# Reshaping a minibinder for a Defence against restriction A protein

Our target is the Defence against restriction A C-terminal domain-containing protein from Bacillales.

Target sequence: MIRHWTNMFVAVAPDCPVETGVVPVSKRESKPAHVIQYELLSAQPYQFTFEEQLFEVYLKHKGFDPDMPEAERSRLRDELLAKSHPCMRASQLPKKYGWGVHYNDEGRIAIYGMETEAYQELLDAAKNNDNMELQTAVRSSRKTQ

Starting minibinder: MVLLYFFQYYDQDDVLRNLVNIYDVDTGELDSYDEPAENISFKDFKKLMAKDQEDAGIKYEVV

The predicted pose of the binder on its target:
């Protein structure tokens, strides 16, 4: 079951290993899911809800035929969306690549490099509870120190 | 005091992962950590996360 998140900012993980938004690249024909996600969201800011980008990334990552029958497309969407999906907090983009994630009032997503003024303005707005929820991406390392 | 919520989920690369959400009831802050389930069983993952709170002197409850 997927929530319809709106008016939310996902800050980079506390242990994000970079200090700027890093463009993920792949030298391989088979692109990792996070590379596809970056390309989709960076090219089309605020065009996709969480569900829409999840499905588009899935189709591209798994290499499904773009001309597949509508019945099969709908079946795949229903199967994917029936699974439990963590929000963008679990995406490698905010975990490791330095991209904050903003959901607008329609739940549509744009990403921002952590070094940008826009990122800081969104972070500050979410911290001040200006009707925007703040979340932080999931850490990749345990808190042992 | 923190509340520990434990989940398993499949990431976009079909890797099963153990996830903990650590909610601080006093501040409202949420901290989270995940790792592949092949590294550690879900049962042992829960024990490890609880031990981390104990080692830090943090009162916790597993939800």
């Amino acid at each position: 079951m997927i929530r319809h998140w709106t008016n939310m900012f996902v800050a980079v993980a506390p242990d994000c290993p970079v200090e700027t938004g890093v463009v993920p690249v792949s030298k391989r024909e088979s692109k990792p899911a996070h590379v596809i996600q970056y390309e989709l969201l960076s090219a089309q800011p605020y065009q996709f809800t969480f569900e829409e980008q999840l499905f588009e990334v899935y189709l591209k990552h798994k290499g499904f035929d773009p001309d597949m029958p509508e019945a099969e497309r709908s079946r795949l969407r229903d199967e994917l969306l029936a699974k439990s999906h963590p929000c963008m907090r679990a995406s490698q983009l905010p975990k490791k690549y330095g991209w904050g994630v903003h959901y607008n009032d329609e739940g549509r997503i744009a990403i921002y490099g952590m070094e940008t003024e826009a990122y800081q303005e969104l972070l500050d707005a979410a911290k001040n509870n200006d009707n925007m929820e703040l979340q932080t991406a999931v850490r990749s390392s345990r808190k042992t120190q | 005091m923190v509340l520990l919520y434990f989940f398993q989920y499949y990431d976009q690369d079909d890797v099963l992962r153990n996830l903990v959400n650590i909610y601080d009831v006093d501040t409202g802050e949420l901290d989270s950590y995940d790792e592949p389930a092949e590294n550690i069983s879900f049962k042992d993952f829960k024990k490890l996360m609880a031990k981390d709170q104990e080692d830090a002197g943090i009162k916790y409850e597993v939800v």

Every structure and outcome we discuss comes from computation, and none from a measurement of binding.

## Round 1: L48Y

We begin in the binder's helix with L48Y, and the modelled interface deteriorates. Leucine rests against target R142. Tyrosine keeps that contact and adds a hydrogen bond to the same arginine, so the contacts alone don't explain the setback. The starting design remains the reference, our name for the best design so far, on which each replacement is made.

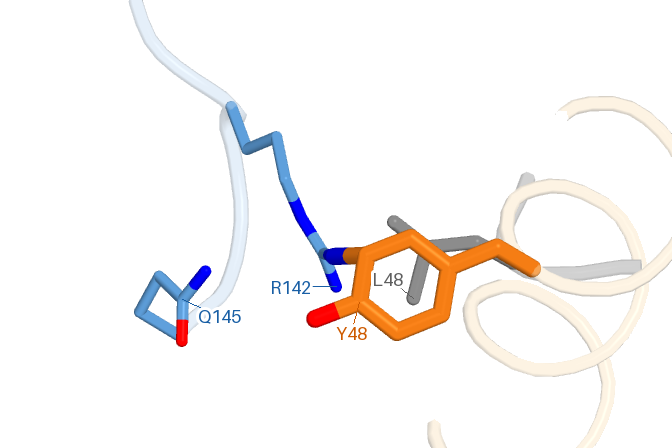
L48Y beside target R142 and Q145, with the old side chain gray, the new one orange and target residues blue. Dashes in these pictures mark polar contacts in a single prediction; the discussion ignores those that don't recur across predictions.

## Round 2: Q12V

Next comes Q12V, in a binder loop, which is predicted to be deleterious. Glutamine touches target A33 and makes a backbone hydrogen bond to target H61; valine keeps only the A33 contact. Nearby, binder Y10 picks up target K83 and H85, and binder D14 pairs with K83. Perhaps the branched valine steers the loop into a less favorable arrangement. We keep glutamine.

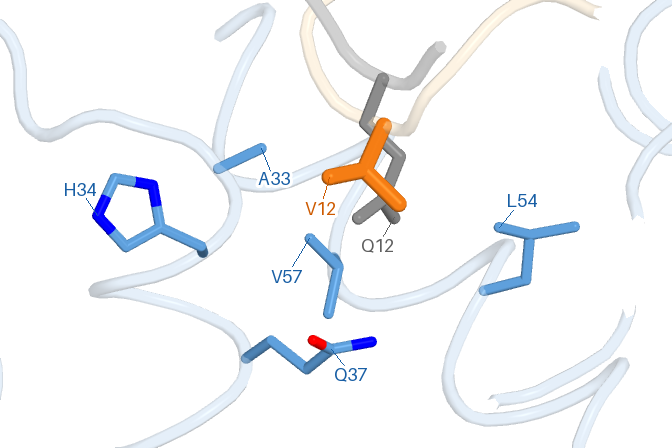
Q12V with target A33, H34, Q37, L54 and V57.

## Round 3: D31E

On the binder's third strand, D31E is predicted to be neutral. Aspartate forms salt bridges with target R139 and K143. Glutamate, longer by a methylene group, preserves them and also leans on R139. These flexible, positive side chains seem able to meet an acid of either length. The reference stays as it is.

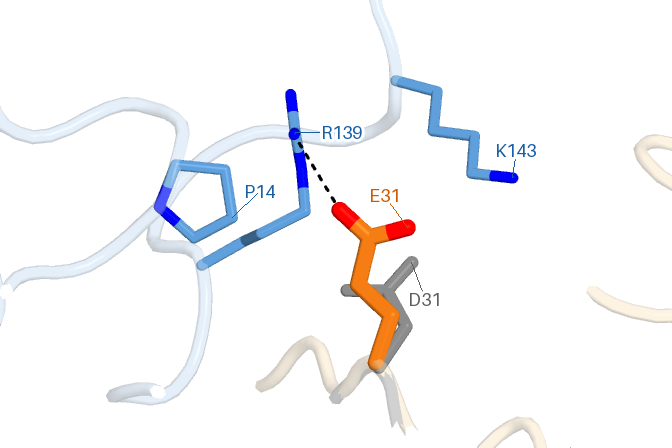
D31E near target P14, R139 and K143.

## Round 4: D52E

The same lengthening in the binder's helix, D52E, leaves the modelled interface about level. Either acid forms a salt bridge with target R142. Elsewhere, binder Q12 gains contact with target L54, and binder D31 with target R139, for no clear benefit. We don't carry the replacement forward.

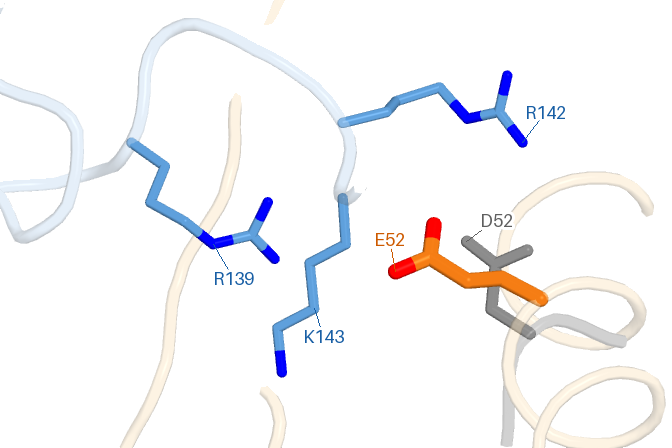
D52E with target R139, R142 and K143.

## Round 5: D31I

Back on the third strand we have D31I, and the modelled interface deteriorates sharply. The variant can't be placed reliably on the target, so we have no new contacts to read. Isoleucine, however, cannot supply aspartate's salt bridges to target R139 and K143. Since glutamate is tolerated, the missing charge is the likely cause. D31 stays.

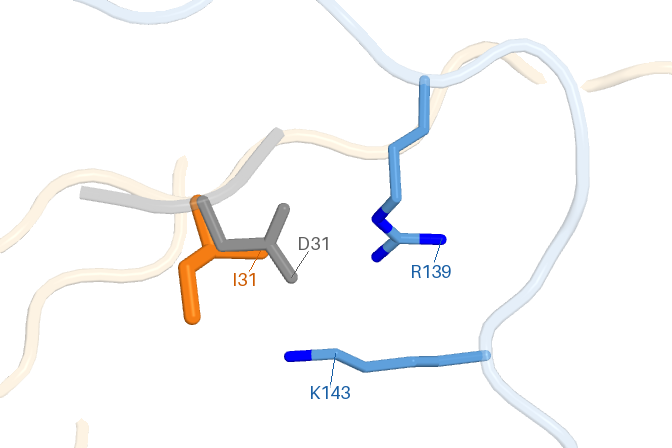
D31I laid onto the earlier design's pose, beside target R139 and K143.

## Round 6: L19Q

For L19Q, on the binder's second strand, the prediction is neutral. Leucine lies against target V138, and so does glutamine. Its tip is polar, but its methylene groups may offer enough nonpolar surface for this contact. The reference retains leucine.

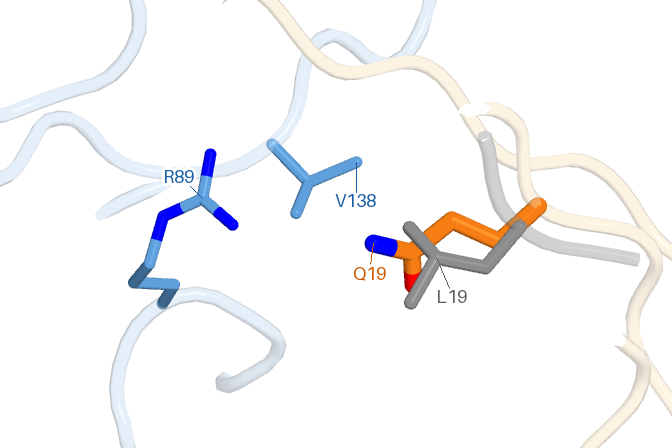
L19Q alongside target R89 and V138.

## Round 7: Q12G

Q12G removes the loop residue's side chain, and the modelled interface improves. Glutamine's packing against target A33 and its hydrogen bond to target H61 give way to a hydrogen bond between the backbones of glycine and A33. Binder D13 now forms a salt bridge with target R28 and a hydrogen bond with target Q92, while binder F7 meets target P86.

Glycine allows backbone angles that other residues resist, so it may let the loop settle in a way that valine cannot. Notice that valine and glycine both give up the H61 bond, so that loss alone can't account for round 2. Q12G enters the reference.

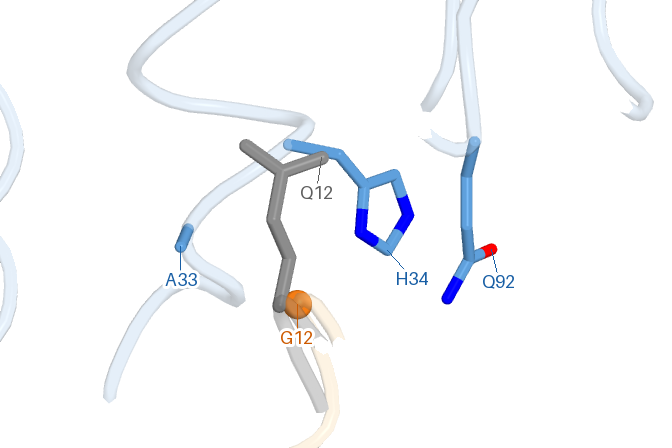
Q12G with target A33, H34 and Q92, the old binder laid onto the new pose.

## Round 8: D13L

One step along the loop, D13L is predicted to be deleterious. Aspartate's salt bridge to target R28 and hydrogen bond to target Q92 disappear, and leucine instead nestles against target R28 and P32. Nonpolar contact is apparently a poor trade for those polar links, and we keep D13.

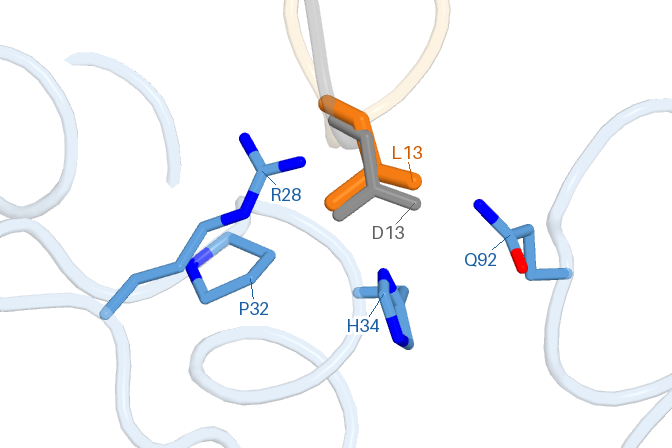
D13L among target R28, P32, H34 and Q92.

## Round 9: L30D

With L30D, on the binder's third strand, the modelled interface deteriorates. In the reference, leucine sits against target R89. You might expect an acid to pair with that arginine, but aspartate finds no consistent partner on the target. It may be too short or wrongly aimed to reach the charged tip, and the packing is lost as well. Leucine stays.

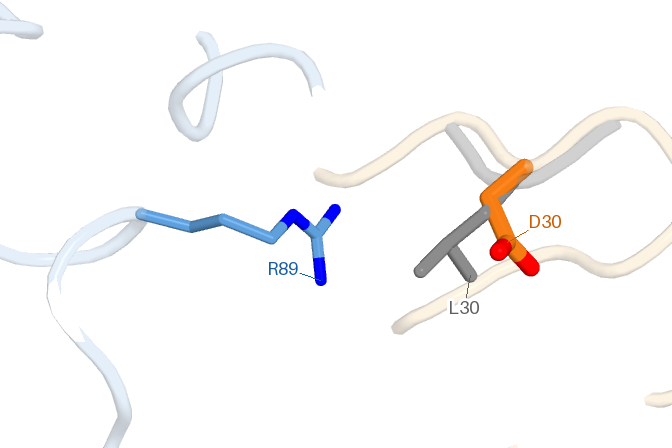
L30D and target R89.

## Round 10: G12W

Now G12W puts the largest side chain into the loop, and it is predicted to be beneficial. Glycine offers just its backbone hydrogen bond to target A33. Tryptophan settles among target F50, L54, P86, C87, A90 and S91, and hydrogen-bonds to the backbone of C87. This looks like a mostly hydrophobic pocket, well suited to a broad indole ring with an NH to donate. Valine is presumably too small to fill it, and glutamine too slender and polar.

The neighbors adjust too. Binder D13 leaves target R28 and Q92 for hydrogen bonds to target H61 and the A33 backbone, and binder F7 loses touch with target P86. The pocket evidently outweighs whatever freedom glycine provides, and the W12 design becomes the reference.

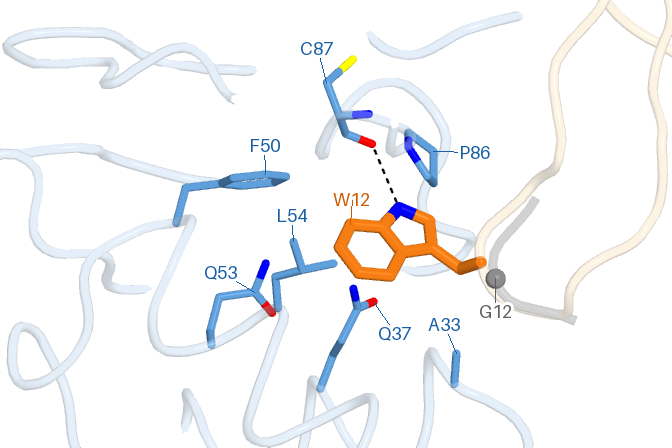
G12W with target A33, F50, L54, P86 and C87, the old binder laid onto the new pose.

## Round 11: D14H

D14H, on the binder's second strand, makes little difference to the modelled interface. Aspartate has a salt bridge with target K62, which histidine only grazes, while binder W12 adds contact with target Q37. Either that salt bridge contributes little or the new contact offsets its loss; we can't separate the two. The reference keeps D14.

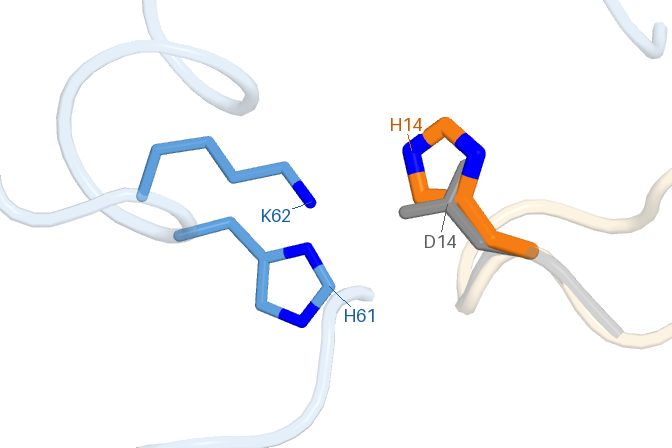
D14H next to target H61 and K62.

## Round 12: D52E

We meet D52E again, now with W12 in place, and the replacement is predicted to be deleterious. The helix keeps its salt bridge to target R142, but binder W12 loses contact with target C87 and A90. The longer acid may nudge the whole binder and loosen the tryptophan's fit. That would also fit the neutral result in round 4, where there is no tryptophan to disturb. We stay with D52.

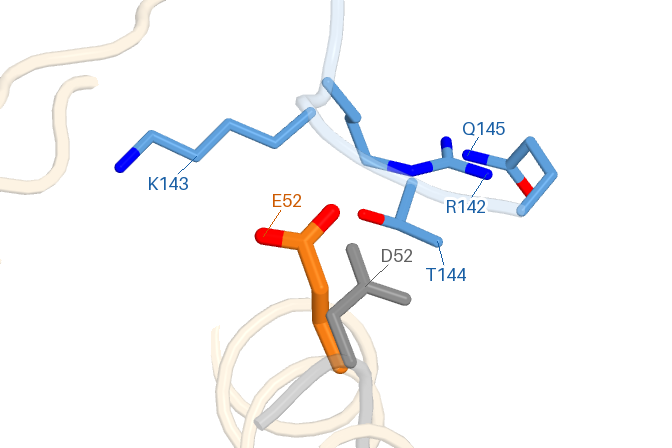
D52E with target R142, K143, T144 and Q145.

## Round 13: Y33Q

Y33Q, on the binder's third strand, is predicted to be strongly deleterious. Tyrosine lies along target R139, S140, S141 and R142, whereas the glutamine variant yields no trustworthy arrangement of the complex. A flat ring probably gives this target loop a supporting surface that a flexible amide side chain cannot. The reference is unchanged.

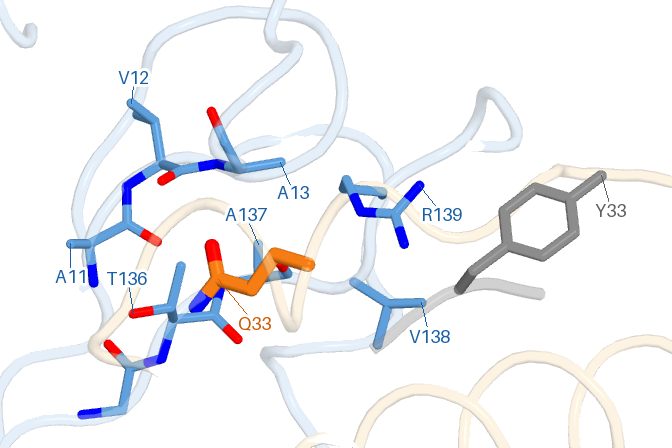
Y33Q laid onto the earlier design's pose, with target A11 to A13 and Q135 to R139.

## Round 14: D34Y

Next door is D34Y, and here the modelled interface deteriorates severely. Aspartate forms a salt bridge with target K95, touches target V138 and shares a backbone hydrogen bond with target R139. With tyrosine, the binder's position becomes uncertain. Tyrosine could in principle make the same backbone bond, which points to lost charge, added bulk or both. We retain D34.

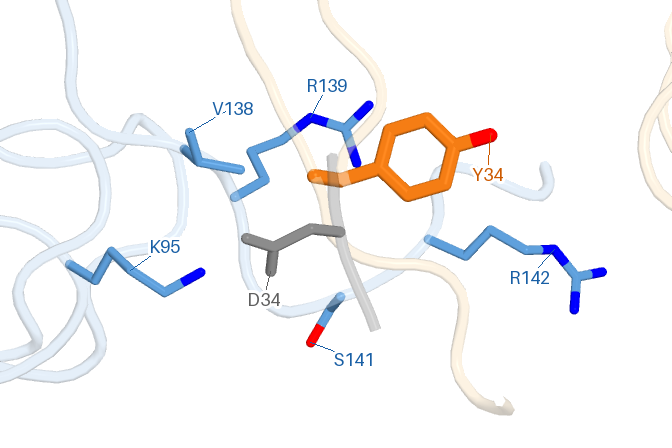
D34Y laid onto the earlier design's pose, near target K95, V138 and R139.

## Round 15: Y33N

Y33N brings a shorter amide to the third strand, and the predicted effect is highly deleterious. Where tyrosine spans target R139 to R142, we now have no dependable model of the contacts. Asparagine and glutamine fare alike, suggesting that hydrogen-bonding ability can't substitute for the ring. Y33 remains.

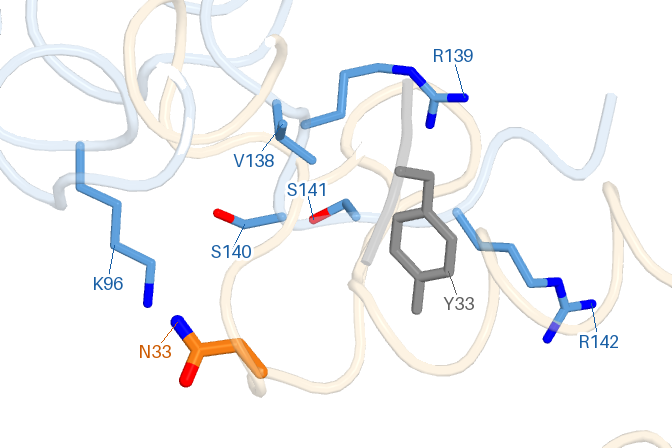
Y33N laid onto the earlier design's pose, with target K96 and V138 to R142.

## Round 16: D31L

On the same strand, D31L makes the modelled interface deteriorate by a wide margin. The reference aspartate rests on target R139 and pairs with the charges of R139 and K143. The leucine variant has no convincing placement. It echoes isoleucine despite branching differently, which strengthens the case that charge matters here. We keep aspartate.

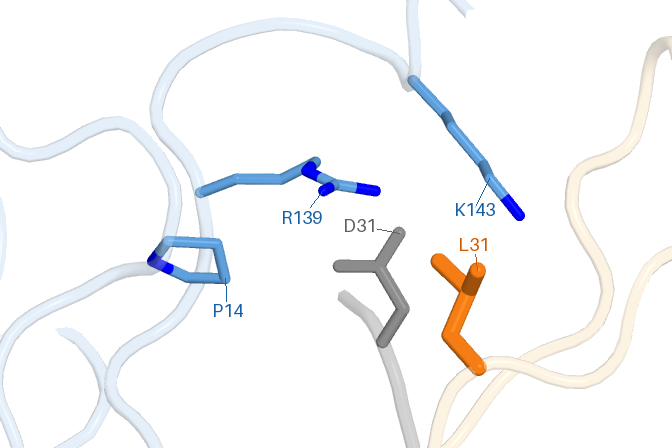
D31L beside target P14, R139 and K143.

## Round 17: Y9W

On the binder's first strand, Y9W is predicted to be markedly deleterious. Tyrosine covers target P86 and A90. Tryptophan keeps A90 but trades P86 for target V138, while binder W12 gains target M88. Because W12 also uses P86 and A90, another large ring may fit poorly on this shared surface, though the contacts don't explain so large a setback. Y9 stays.

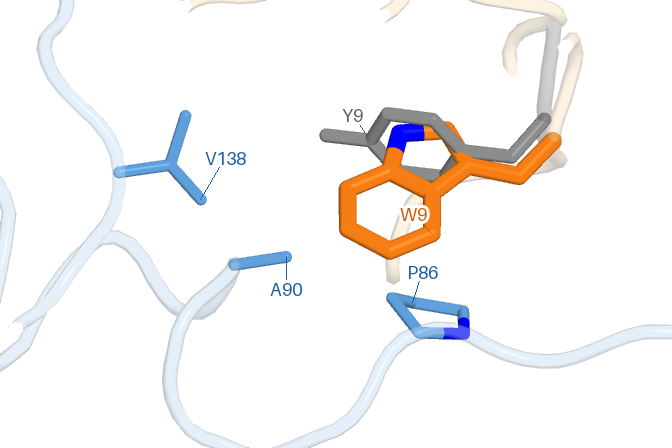
Y9W with target P86, A90 and V138.

## The resulting design: Q12W

The best design differs from the start only by Q12W, reached by way of glycine. Its modelled interface is greatly improved and is predicted with confidence.

Final sequence: MVLLYFFQYYDWDDVLRNLVNIYDVDTGELDSYDEPAENISFKDFKKLMAKDQEDAGIKYEVV

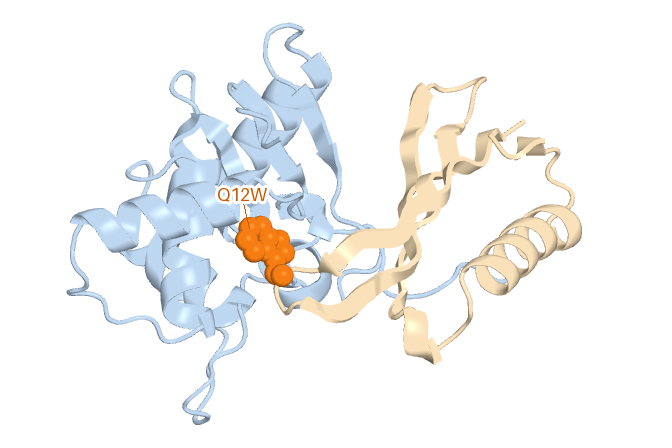
The whole final complex, with the target pale blue, the binder pale orange and the Q12W side chain as orange spheres.

So what does this target want from a binder? The predictions favor tryptophan at binder position 12, filling the pocket around target F50, L54 and P86 and bonding to the C87 backbone. Around it, they prefer tyrosine to tryptophan at position 9, and aspartate to leucine at 13, though that last comparison is made with G12.

They also favor a third strand that hugs the target's V138 to K143 loop, with backbone hydrogen bonds from binder S32 and D34 to target R139. That strand calls for an acid at 31, tyrosine at 33 and aspartate at 34, facing target K95. In the binder's helix, L48 and D52 are the preferred partners for target R142. Binder positions 14 and 19 look more forgiving, accepting histidine and glutamine respectively.

Above all, the predictions warn against aliphatic side chains at binder position 31, amides at 33, tyrosine at 34 and tryptophan at 9. Aspartate at 30, tyrosine at 48, valine at 12 and, once W12 is present, glutamate at 52 carry smaller but clear predicted costs.